# Side-chain replacements in a nanobody against a DUF736 domain-containing protein

The target, a DUF736 domain-containing protein: MSTIGTFIRAGDIYTGTLLTLTLNVTVNIVPTDRNSDQGPDYRIYWGSVDCGAAWKRTNEAGRECLSVKIDDPAFPHPIYASLYPDDEPGLFNLVWKRPKG

The starting binder, a 123-residue nanobody (VHH): QVQLQESGGGLVQPGGSLRLSCAASGFDANYLFDNWVRQAPGEGREWVSSISGSGDQIYYADSVKGRFTIARDNVKNTLYLLMDSLKSDDTAVYYCARITLVSPAKRRFGASWGQGTQVTVSS

Computed backbone of the complex, before any changes:
Amino acid sequence: MSTIGTFIRAGDIYTGTLLTLTLNVTVNIVPTDRNSDQGPDYRIYWGSVDCGAAWKRTNEAGRECLSVKIDDPAFPHPIYASLYPDDEPGLFNLVWKRPKG
Amino acid sequence: QVQLQESGGGLVQPGGSLRLSCAASGFDANYLFDNWVRQAPGEGREWVSSISGSGDQIYYADSVKGRFTIARDNVKNTLYLLMDSLKSDDTAVYYCARITLVSPAKRRFGASWGQGTQVTVSS
């Protein structure tokens, strides 16, 4: 598993940076509005460009995290990752694992 | 370790303007992005604005969009928040925060926070 980003949360908004060998971009994760009773809980923006979505999840310990999907035409596949709280309050780590196969 | 100090807060009438500053000092390699966050009395923290390390990615909360401007002076190592058209709802303590890569080899990140500056919008 690899940490590929870090986010700060204040209120219900996350702002953070994806940091990989080829990416260094700052994105904004914003709650969806009243139209999303079956869609994602969040949309993800790079500038004004909608580049992904996130869903609230509860892990085995009963703690809230986010399942994150980010996609771009330059990616061979979408990035699927999990956003977990860091020990430092208000800070979150985006964790990625290579899919088998 | 970077140290952050906010200034420029004060009492202002509705419709007024203020410029907040956040001076960064100390060792500051590998920072990634800067933020303004505010907290009104008895409320949780609310994200206000963020700017990437390169300065080319800027984000604002909907509640401040069009009224506030985030900026950074890399020569002075100072982050700014220019606040126009202030409303009573903007009354809060404003904090700056800088996110850094504190251990590149282990890809560990950290946040440095300022002590806050009070903004009060009242007639």

Numbering runs sequentially along each chain, with no antibody scheme. All structures and binding effects here were computed, not measured.

The site was mostly a threonine-rich β-strand surface. Binder CDR1 lay over target Ile8 and Thr15 to Thr17, while CDR2 covered target Thr26 to Asn28 and Tyr45 to Gly47. CDR3 reached target Thr3, Thr6, Ile8, Leu19 and Glu88, and the framework met the turn around target Ala10 and Gly11.

Each candidate carried replacements in the binder and was compared with the template, meaning the best design up to that point.

## p.Asn35Tyr + p.Arg107Asn

Set against the template, p.Asn35Tyr + p.Arg107Asn was predicted to bind far more weakly. Binder Asn35 had rested on target Ile8, and binder Arg107 had hydrogen-bonded to the backbone of target Thr3 and Leu19. The candidate could not be placed reliably. Asparagine may have been too short to bridge those backbone groups, or tyrosine too bulky at 35.

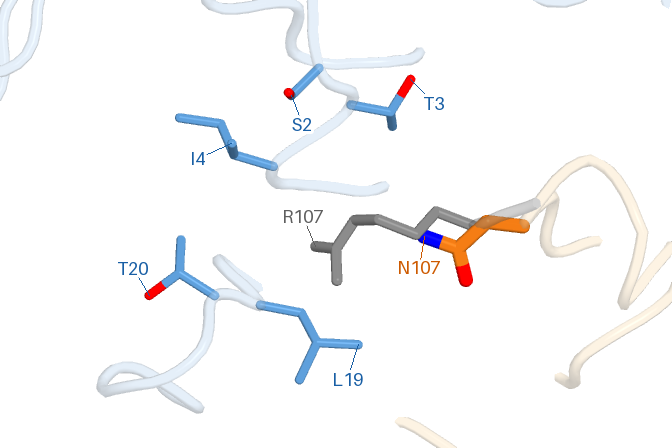
Position 107 in p.Arg107Asn, with the old side chain gray, the new one orange, and target residues including Thr3 and Leu19 blue. Only one of the repeated predictions is pictured each time, with dashes for its possible hydrogen bonds; the text follows the consensus of the predictions, so the two can differ.

## p.Phe33Trp

With p.Phe33Trp, predicted binding weakened sharply. The CDR1 phenylalanine had covered target Ile8, Thr15, Gly16 and Thr17, whereas tryptophan gave no trustworthy complex. Glycine leaves a shallow hollow in a strand surface, and I suspect the double ring was too large for it.

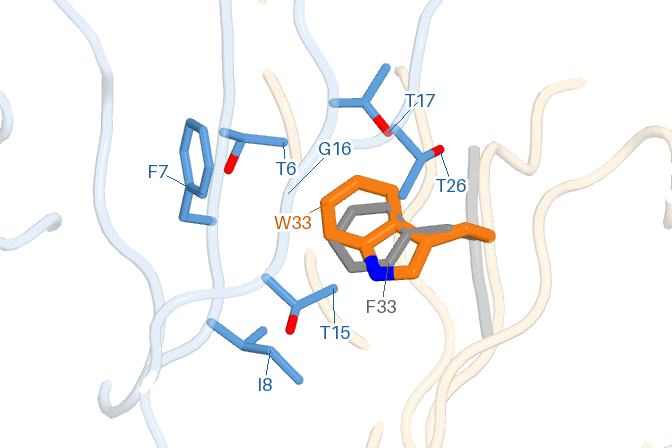
The p.Phe33Trp replacement beside target Ile8, Thr15, Gly16 and Thr17.

## p.Ile99Leu

The p.Ile99Leu candidate was modelled as a weaker binder than the template. In CDR3, isoleucine had touched target Ile8, and leucine reached Thr6 and Leu91 as well. However, the backbone hydrogen bond from binder Ala111 to target Glu88 disappeared, so the broader packing may have come at a cost elsewhere in the loop.

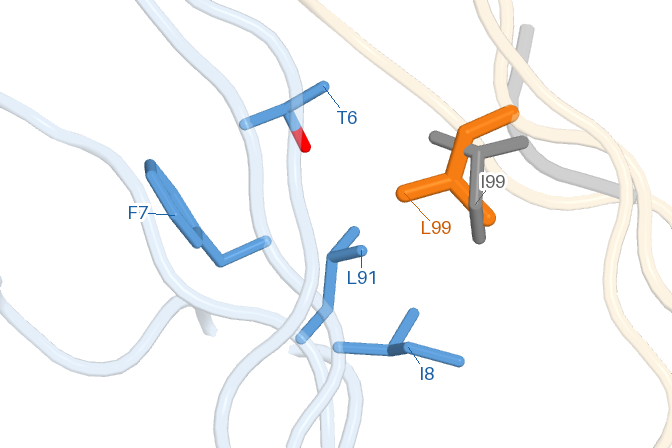
The p.Ile99Leu replacement with target Thr6, Phe7, Ile8 and Leu91.

## p.Asn35Phe + p.Phe109Tyr

For p.Asn35Phe + p.Phe109Tyr, expected binding was weaker than the template's. Position 35 still met target Ile8. Binder Phe109 had spanned target Thr3, Gly5, Thr6 and Leu19, but tyrosine kept only Thr6. The hydrogen bond to target Thr15 passed from binder Trp47 to Ser50, and binder Val37 left target Ala10. Thinner packing plausibly explained the loss, though either replacement could have caused it.

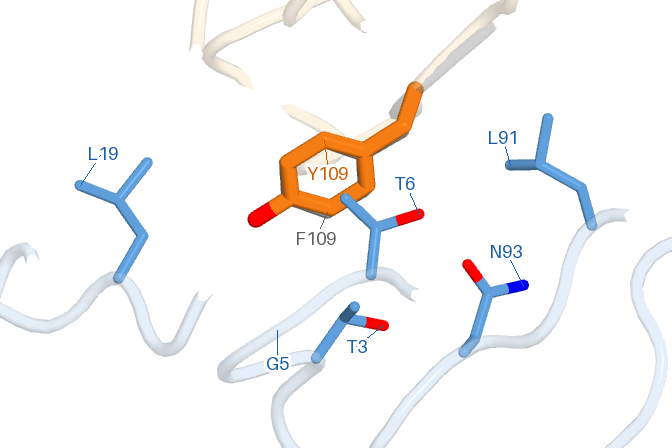
The p.Phe109Tyr replacement near target Thr3, Gly5, Thr6 and Leu19.

## p.Tyr59Met + p.Phe109Leu

The p.Tyr59Met + p.Phe109Leu pair compromised predicted affinity. Binder Tyr59 in CDR2 had hydrogen-bonded to the backbone of target Thr26, Tyr45 and Gly47. Methionine, which has no hydroxyl, only lay against target Asn28, Val30 and Tyr45, while binder Leu109 sat on target Phe7 and Ile8. The nanobody docked differently, suggesting that one or both rings had helped to orient it.

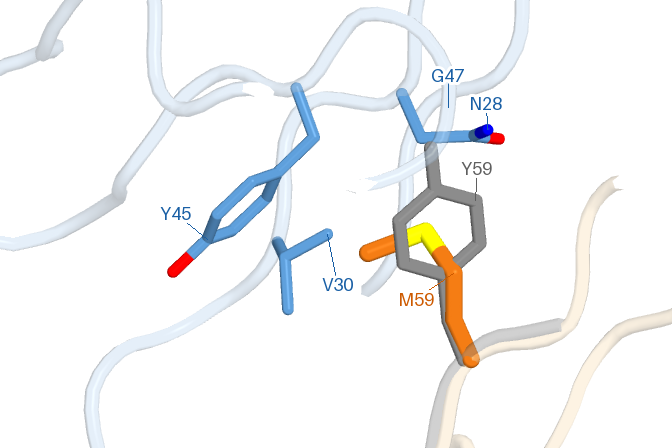
The p.Tyr59Met replacement near target Asn28, Val30 and Tyr45, with the old binder laid onto the new pose.

## p.Leu101Val

As I read the prediction, p.Leu101Val was a gain for binding, and it became the template. The CDR3 leucine had pressed on target Leu19, which the shorter valine only grazed. Binder Leu32 gained contact with target Thr17, and binder Phe109 lost target Gly5. Trimming the side chain perhaps let CDR1 settle closer.

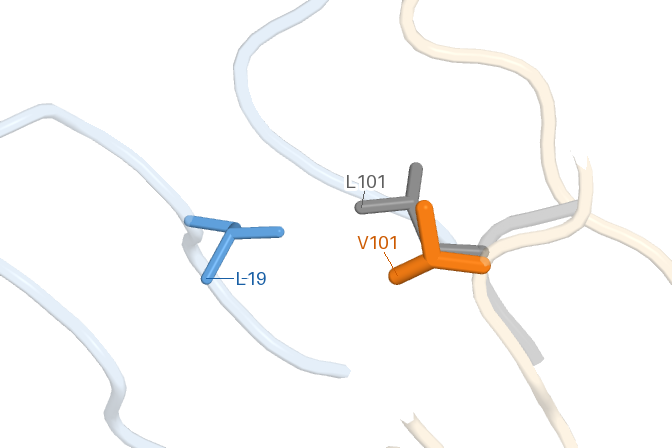
The p.Leu101Val replacement beside target Leu19.

## p.Phe33Leu + p.Phe109Tyr

Compared with the new template, p.Phe33Leu + p.Phe109Tyr came out inferior in computed binding. Leucine kept target Thr15, Gly16 and Thr26 but gave up Ile8 and Thr17. Tyrosine met the same target residues as phenylalanine had: Thr3, Thr6 and Leu19. That made reduced coverage at 33 a reasonable suspect, although a cost from the added hydroxyl could not be excluded.

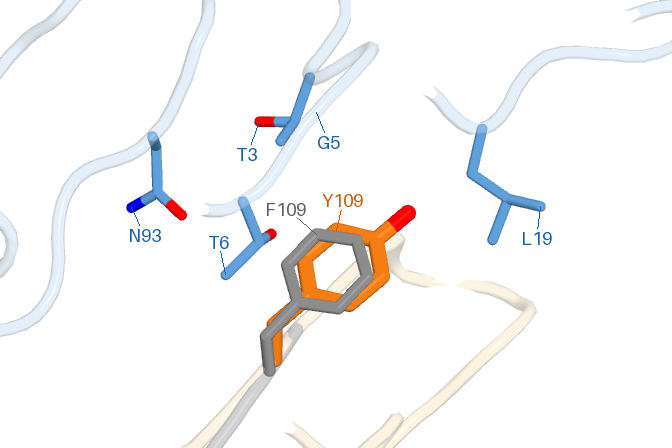
The p.Phe109Tyr replacement with target Thr3, Thr6 and Leu19.

## p.Tyr59His + p.Phe109Trp

With p.Tyr59His + p.Phe109Trp, modelled binding fell steeply. No dependable arrangement emerged, even though both positions stayed aromatic. Histidine may have fallen short of the target backbone at Thr26, Tyr45 and Gly47, which tyrosine had bonded, and tryptophan may have crowded phenylalanine's place by target Thr6 and Leu19.

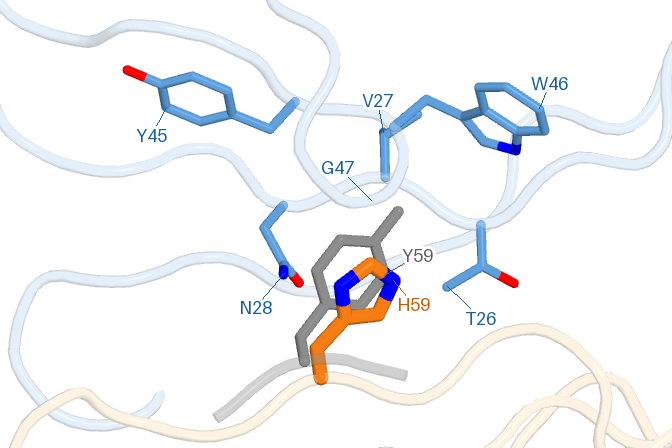
The p.Tyr59His replacement near target Thr26, Asn28, Tyr45 and Gly47.

## p.Phe33Ile + p.Ala111Arg

The p.Phe33Ile + p.Ala111Arg candidate was predicted to be a much weaker binder than the template. Binder Phe33 had covered the patch around target Gly16, and binder Ala111 had tucked against target Leu91 while its backbone bonded to Glu88. Branching at 33 or bulk at 111 could have spoiled these fits, but the structure was too uncertain to tell.

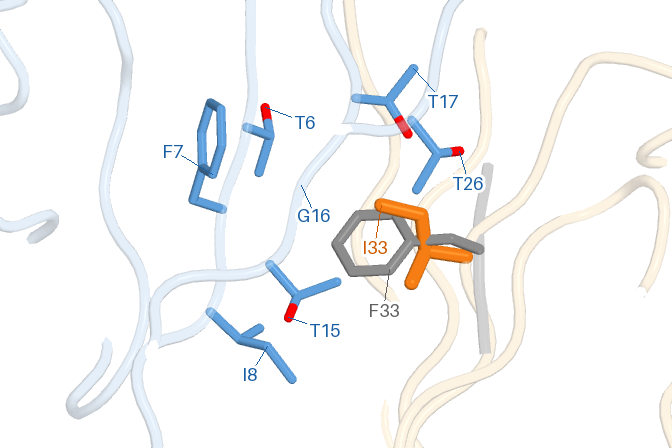
The p.Phe33Ile replacement beside target Ile8, Gly16, Thr17 and Thr26.

## p.Phe33Leu + p.Ala105Ser

For p.Phe33Leu + p.Ala105Ser, expected binding was far below the template's. Leucine held only target Gly16 and Thr26, losing Ile8, Thr15 and Thr17. Neither alanine nor serine at CDR3 position 105 made lasting contact with the target, so any effect there was presumably indirect. A new hydrogen bond from binder Gln57 to the backbone of target Asn24 evidently did not compensate.

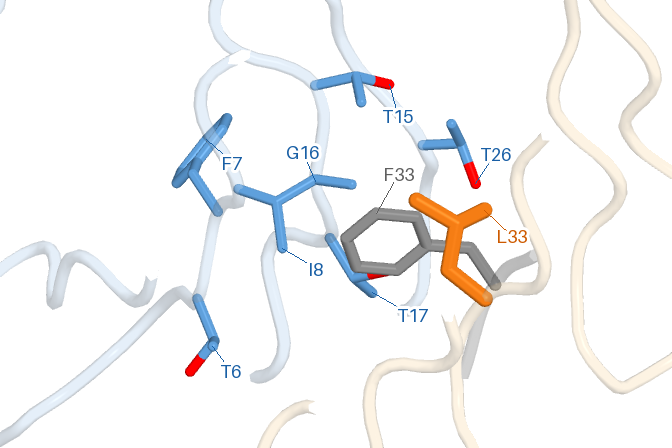
The p.Phe33Leu replacement with target Thr15, Gly16, Thr17 and Thr26.

## p.Leu32Ile + p.Phe109Ile

Together, p.Leu32Ile + p.Phe109Ile severely compromised computed affinity. Binder Leu32 and Phe109 had both leaned on target Leu19, the former also touching target Thr17 and the latter Thr3 and Thr6. The candidate had no credible placement. Since isoleucine is also hydrophobic, side-chain shape probably mattered at one or both positions.

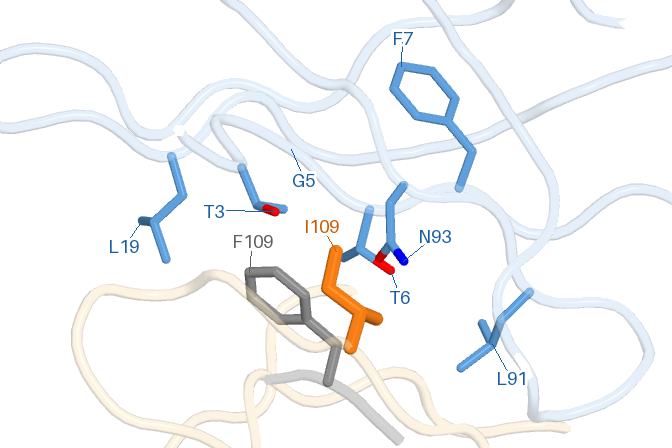
The p.Phe109Ile replacement, laid onto the template's pose, near target Thr3, Thr6 and Leu19.

## p.Leu32Gln + p.Arg107Asn

I read p.Leu32Gln + p.Arg107Asn as a large loss in predicted binding. Glutamine put a polar amide where leucine had met target Thr17 and Leu19, and asparagine shortened the side chain that had bonded to the backbone of target Thr3 and Leu19. Both could have loosened the hold on that region, though no reliable complex was available to check.

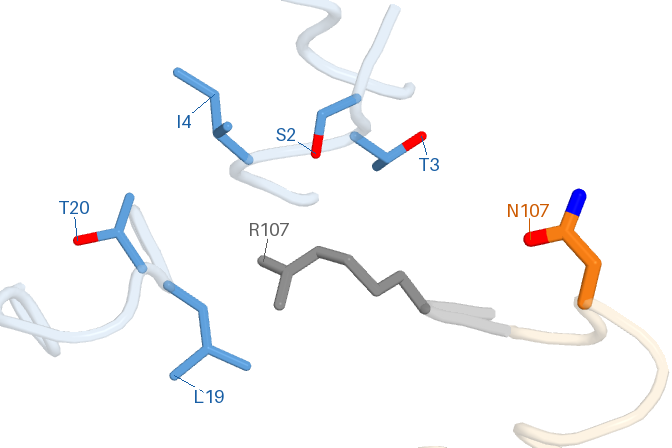
The p.Arg107Asn replacement, laid onto the template's pose, near target Thr3, Ile4 and Leu19.

## p.Gln57His + p.Tyr59Ser

Against the template, p.Gln57His + p.Tyr59Ser was far inferior in modelled binding. Both original CDR2 residues had hydrogen-bonded to the backbone of target Thr26, and the glutamine had also touched target Trp46. The new contacts could not be established, but serine was unlikely to match tyrosine's reach or packing surface.

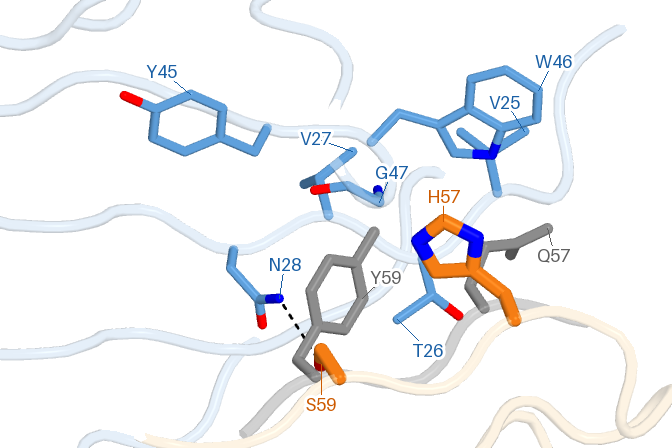
The p.Gln57His + p.Tyr59Ser replacements by target Thr26, Asn28, Trp46 and Gly47.

## p.Gln57Met + p.Ala111His

With p.Gln57Met + p.Ala111His, predicted binding weakened greatly. The docking was again unresolved. Methionine lacks glutamine's amide, the likely partner of the target Thr26 backbone, and histidine may have been too large for alanine's spot beside target Glu88 and Leu91.

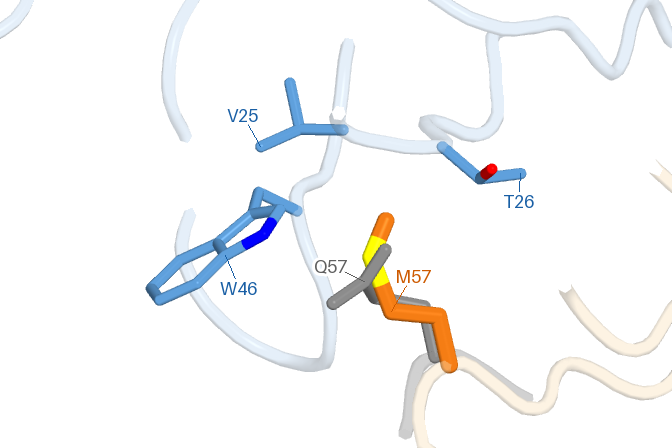
The p.Gln57Met replacement, laid onto the template's pose, near target Val25, Thr26 and Trp46.

## p.Ile99Leu on the Val101 template

Here the p.Ile99Leu candidate was computed to be a far weaker binder than the template. Isoleucine had contacted target Ile8 and Leu91, and leucine yielded no convincing complex. Moving a single methyl branch had now hurt in two backgrounds, which suggested a position sensitive to shape.

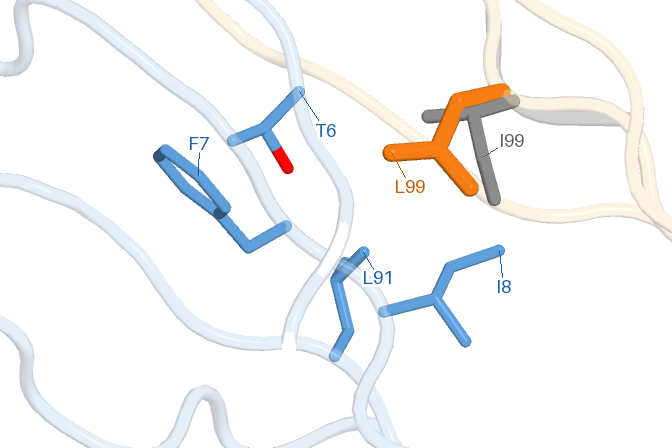
The p.Ile99Leu replacement beside target Thr6, Phe7, Ile8 and Leu91.

## p.Ala29Gly + p.Gly110Arg

For p.Ala29Gly + p.Gly110Arg, expected binding was stronger than the template's, and both were carried forward. Position 29 made no persistent target contact before or after, and arginine at 110, like glycine, only brushed target Glu88 and Leu91. Binder Phe109 lost target Thr3, and binder Trp113 lost target Ile8. The contacts did not explain the gain. Attraction between arginine and the nearby glutamate was one possibility, and altered loop geometry another.

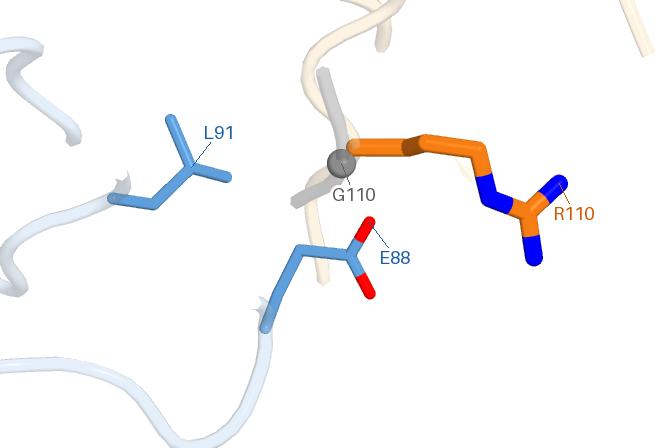
The p.Gly110Arg replacement near target Glu88 and Leu91.

## p.Ser50His + p.Arg107Tyr

The p.Ser50His + p.Arg107Tyr pair left predicted affinity about the same and was not kept. Serine had simply touched target Thr15, whereas histidine hydrogen-bonded to it and reached Gly16 and Thr26. Tyrosine preserved arginine's bond to the target Leu19 backbone and traded the one at Thr3 for Ile4 and Gly5. Meanwhile binder Phe33 lost target Thr15 and Thr17, and binder Leu32 lost target Leu19, so gains and losses may have cancelled.

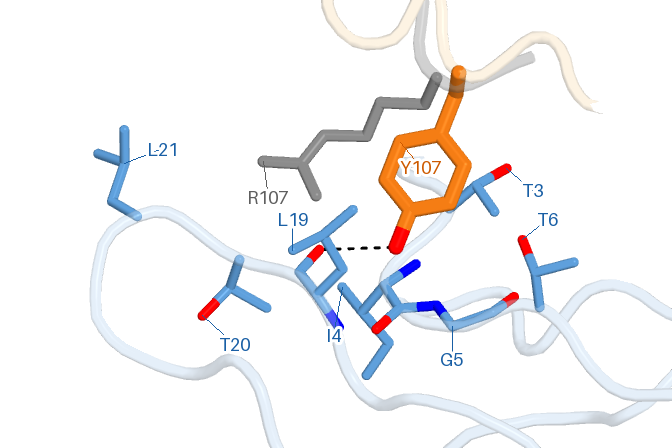
The p.Arg107Tyr replacement with target Thr3, Ile4, Gly5 and Leu19.

## p.Phe33Gln + p.Ile99Leu

The way I see it, p.Phe33Gln + p.Ile99Leu was a predicted gain for binding, and it became the template. Glutamine kept phenylalanine's packing against target Gly16 and Thr26, but hydrogen-bonded to Thr15 and Thr17, including the latter's backbone. It left target Ile8, which binder position 99 still covered while adding target Thr6 and Phe7. Binder Ser50 also gained a hydrogen bond to target Thr15.

An amide can pair with threonine hydroxyls that a phenyl ring merely covers, which probably helped. Still, glutamine was never tried alone, and leucine alone had lost on earlier templates, so the credit belonged to the pair.

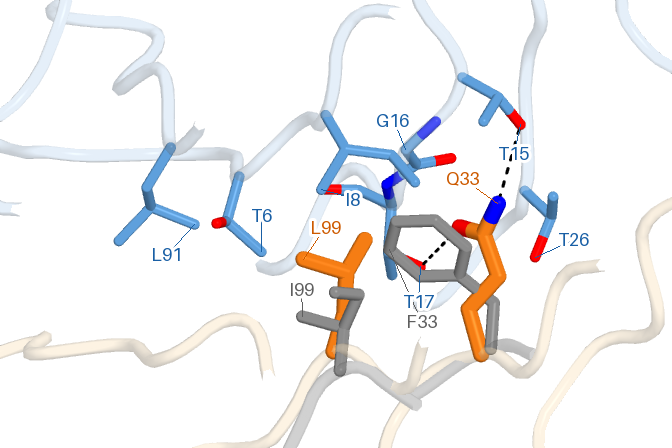
The p.Phe33Gln + p.Ile99Leu replacements with target Thr6, Ile8, Thr15, Thr17 and Thr26.

## p.Ser54Gly

Set against that template, p.Ser54Gly was indistinguishable in predicted binding, so serine stayed. Neither residue at this CDR2 position engaged the target consistently, which fitted the neutral result.

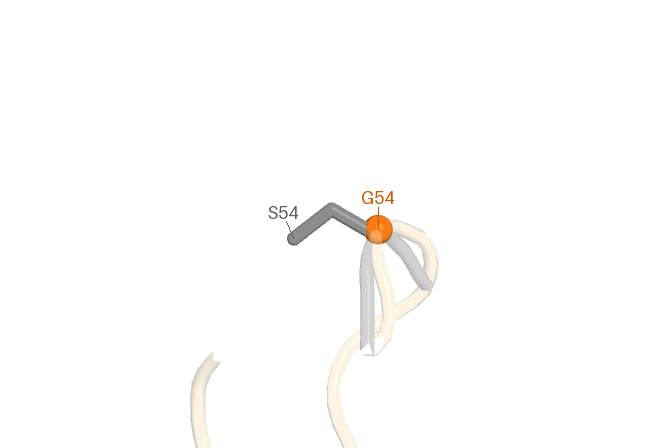
The p.Ser54Gly replacement, with no target residue close enough to draw.

## The resulting design and what the target wants

The best design carried p.Ala29Gly + p.Phe33Gln + p.Ile99Leu + p.Leu101Val + p.Gly110Arg. It was predicted to bind far better than the starting nanobody, with a confidently modelled interface.

Its sequence: QVQLQESGGGLVQPGGSLRLSCAASGFDGNYLQDNWVRQAPGEGREWVSSISGSGDQIYYADSVKGRFTIARDNVKNTLYLLMDSLKSDDTAVYYCARLTVVSPAKRRFRASWGQGTQVTVSS

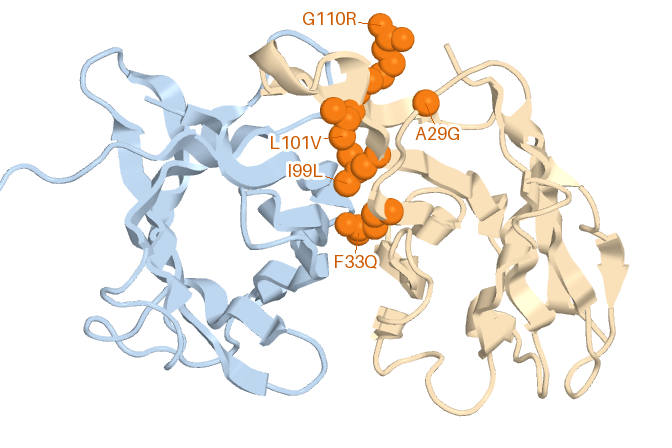
The whole final complex, with the target pale blue, the binder pale orange and side chains that differ from the start as orange spheres.

The predictions favored a binder that hydrogen-bonded to the target's threonines and exposed backbone while covering its hydrophobic side chains. At the center, that meant binder Gln33 on target Thr15 and Thr17, together with binder Leu99 over target Thr6 to Ile8. On one flank, binder Gln57 and Tyr59 offered long hydrogen-bonding side chains to the target backbone around Thr26. On the other, binder Leu32 and Phe109 packed around target Leu19, and binder Arg107 reached its backbone. Tyrosine was tolerated at 107 alongside histidine at 50.

The predictions also favored the smaller valine at binder position 101 and the Gly29 and Arg110 pair. Binder Ala111 kept its backbone bond to target Glu88, and framework Val37, Arg45 and Trp47 held the region from target Ala10 to Thr15, though those three were never varied.

The clearest things to avoid in the binder were tryptophan at 33 and leucine at 99 with Phe33 still present. Candidates also fared worse with leucine or isoleucine at 33, aromatics at 35, asparagine at 107, bulky residues at 111, or any replacement tried at 32, 57, 59 or 109. Those all came in pairs, so the predictions argued against the combinations more firmly than against any one residue.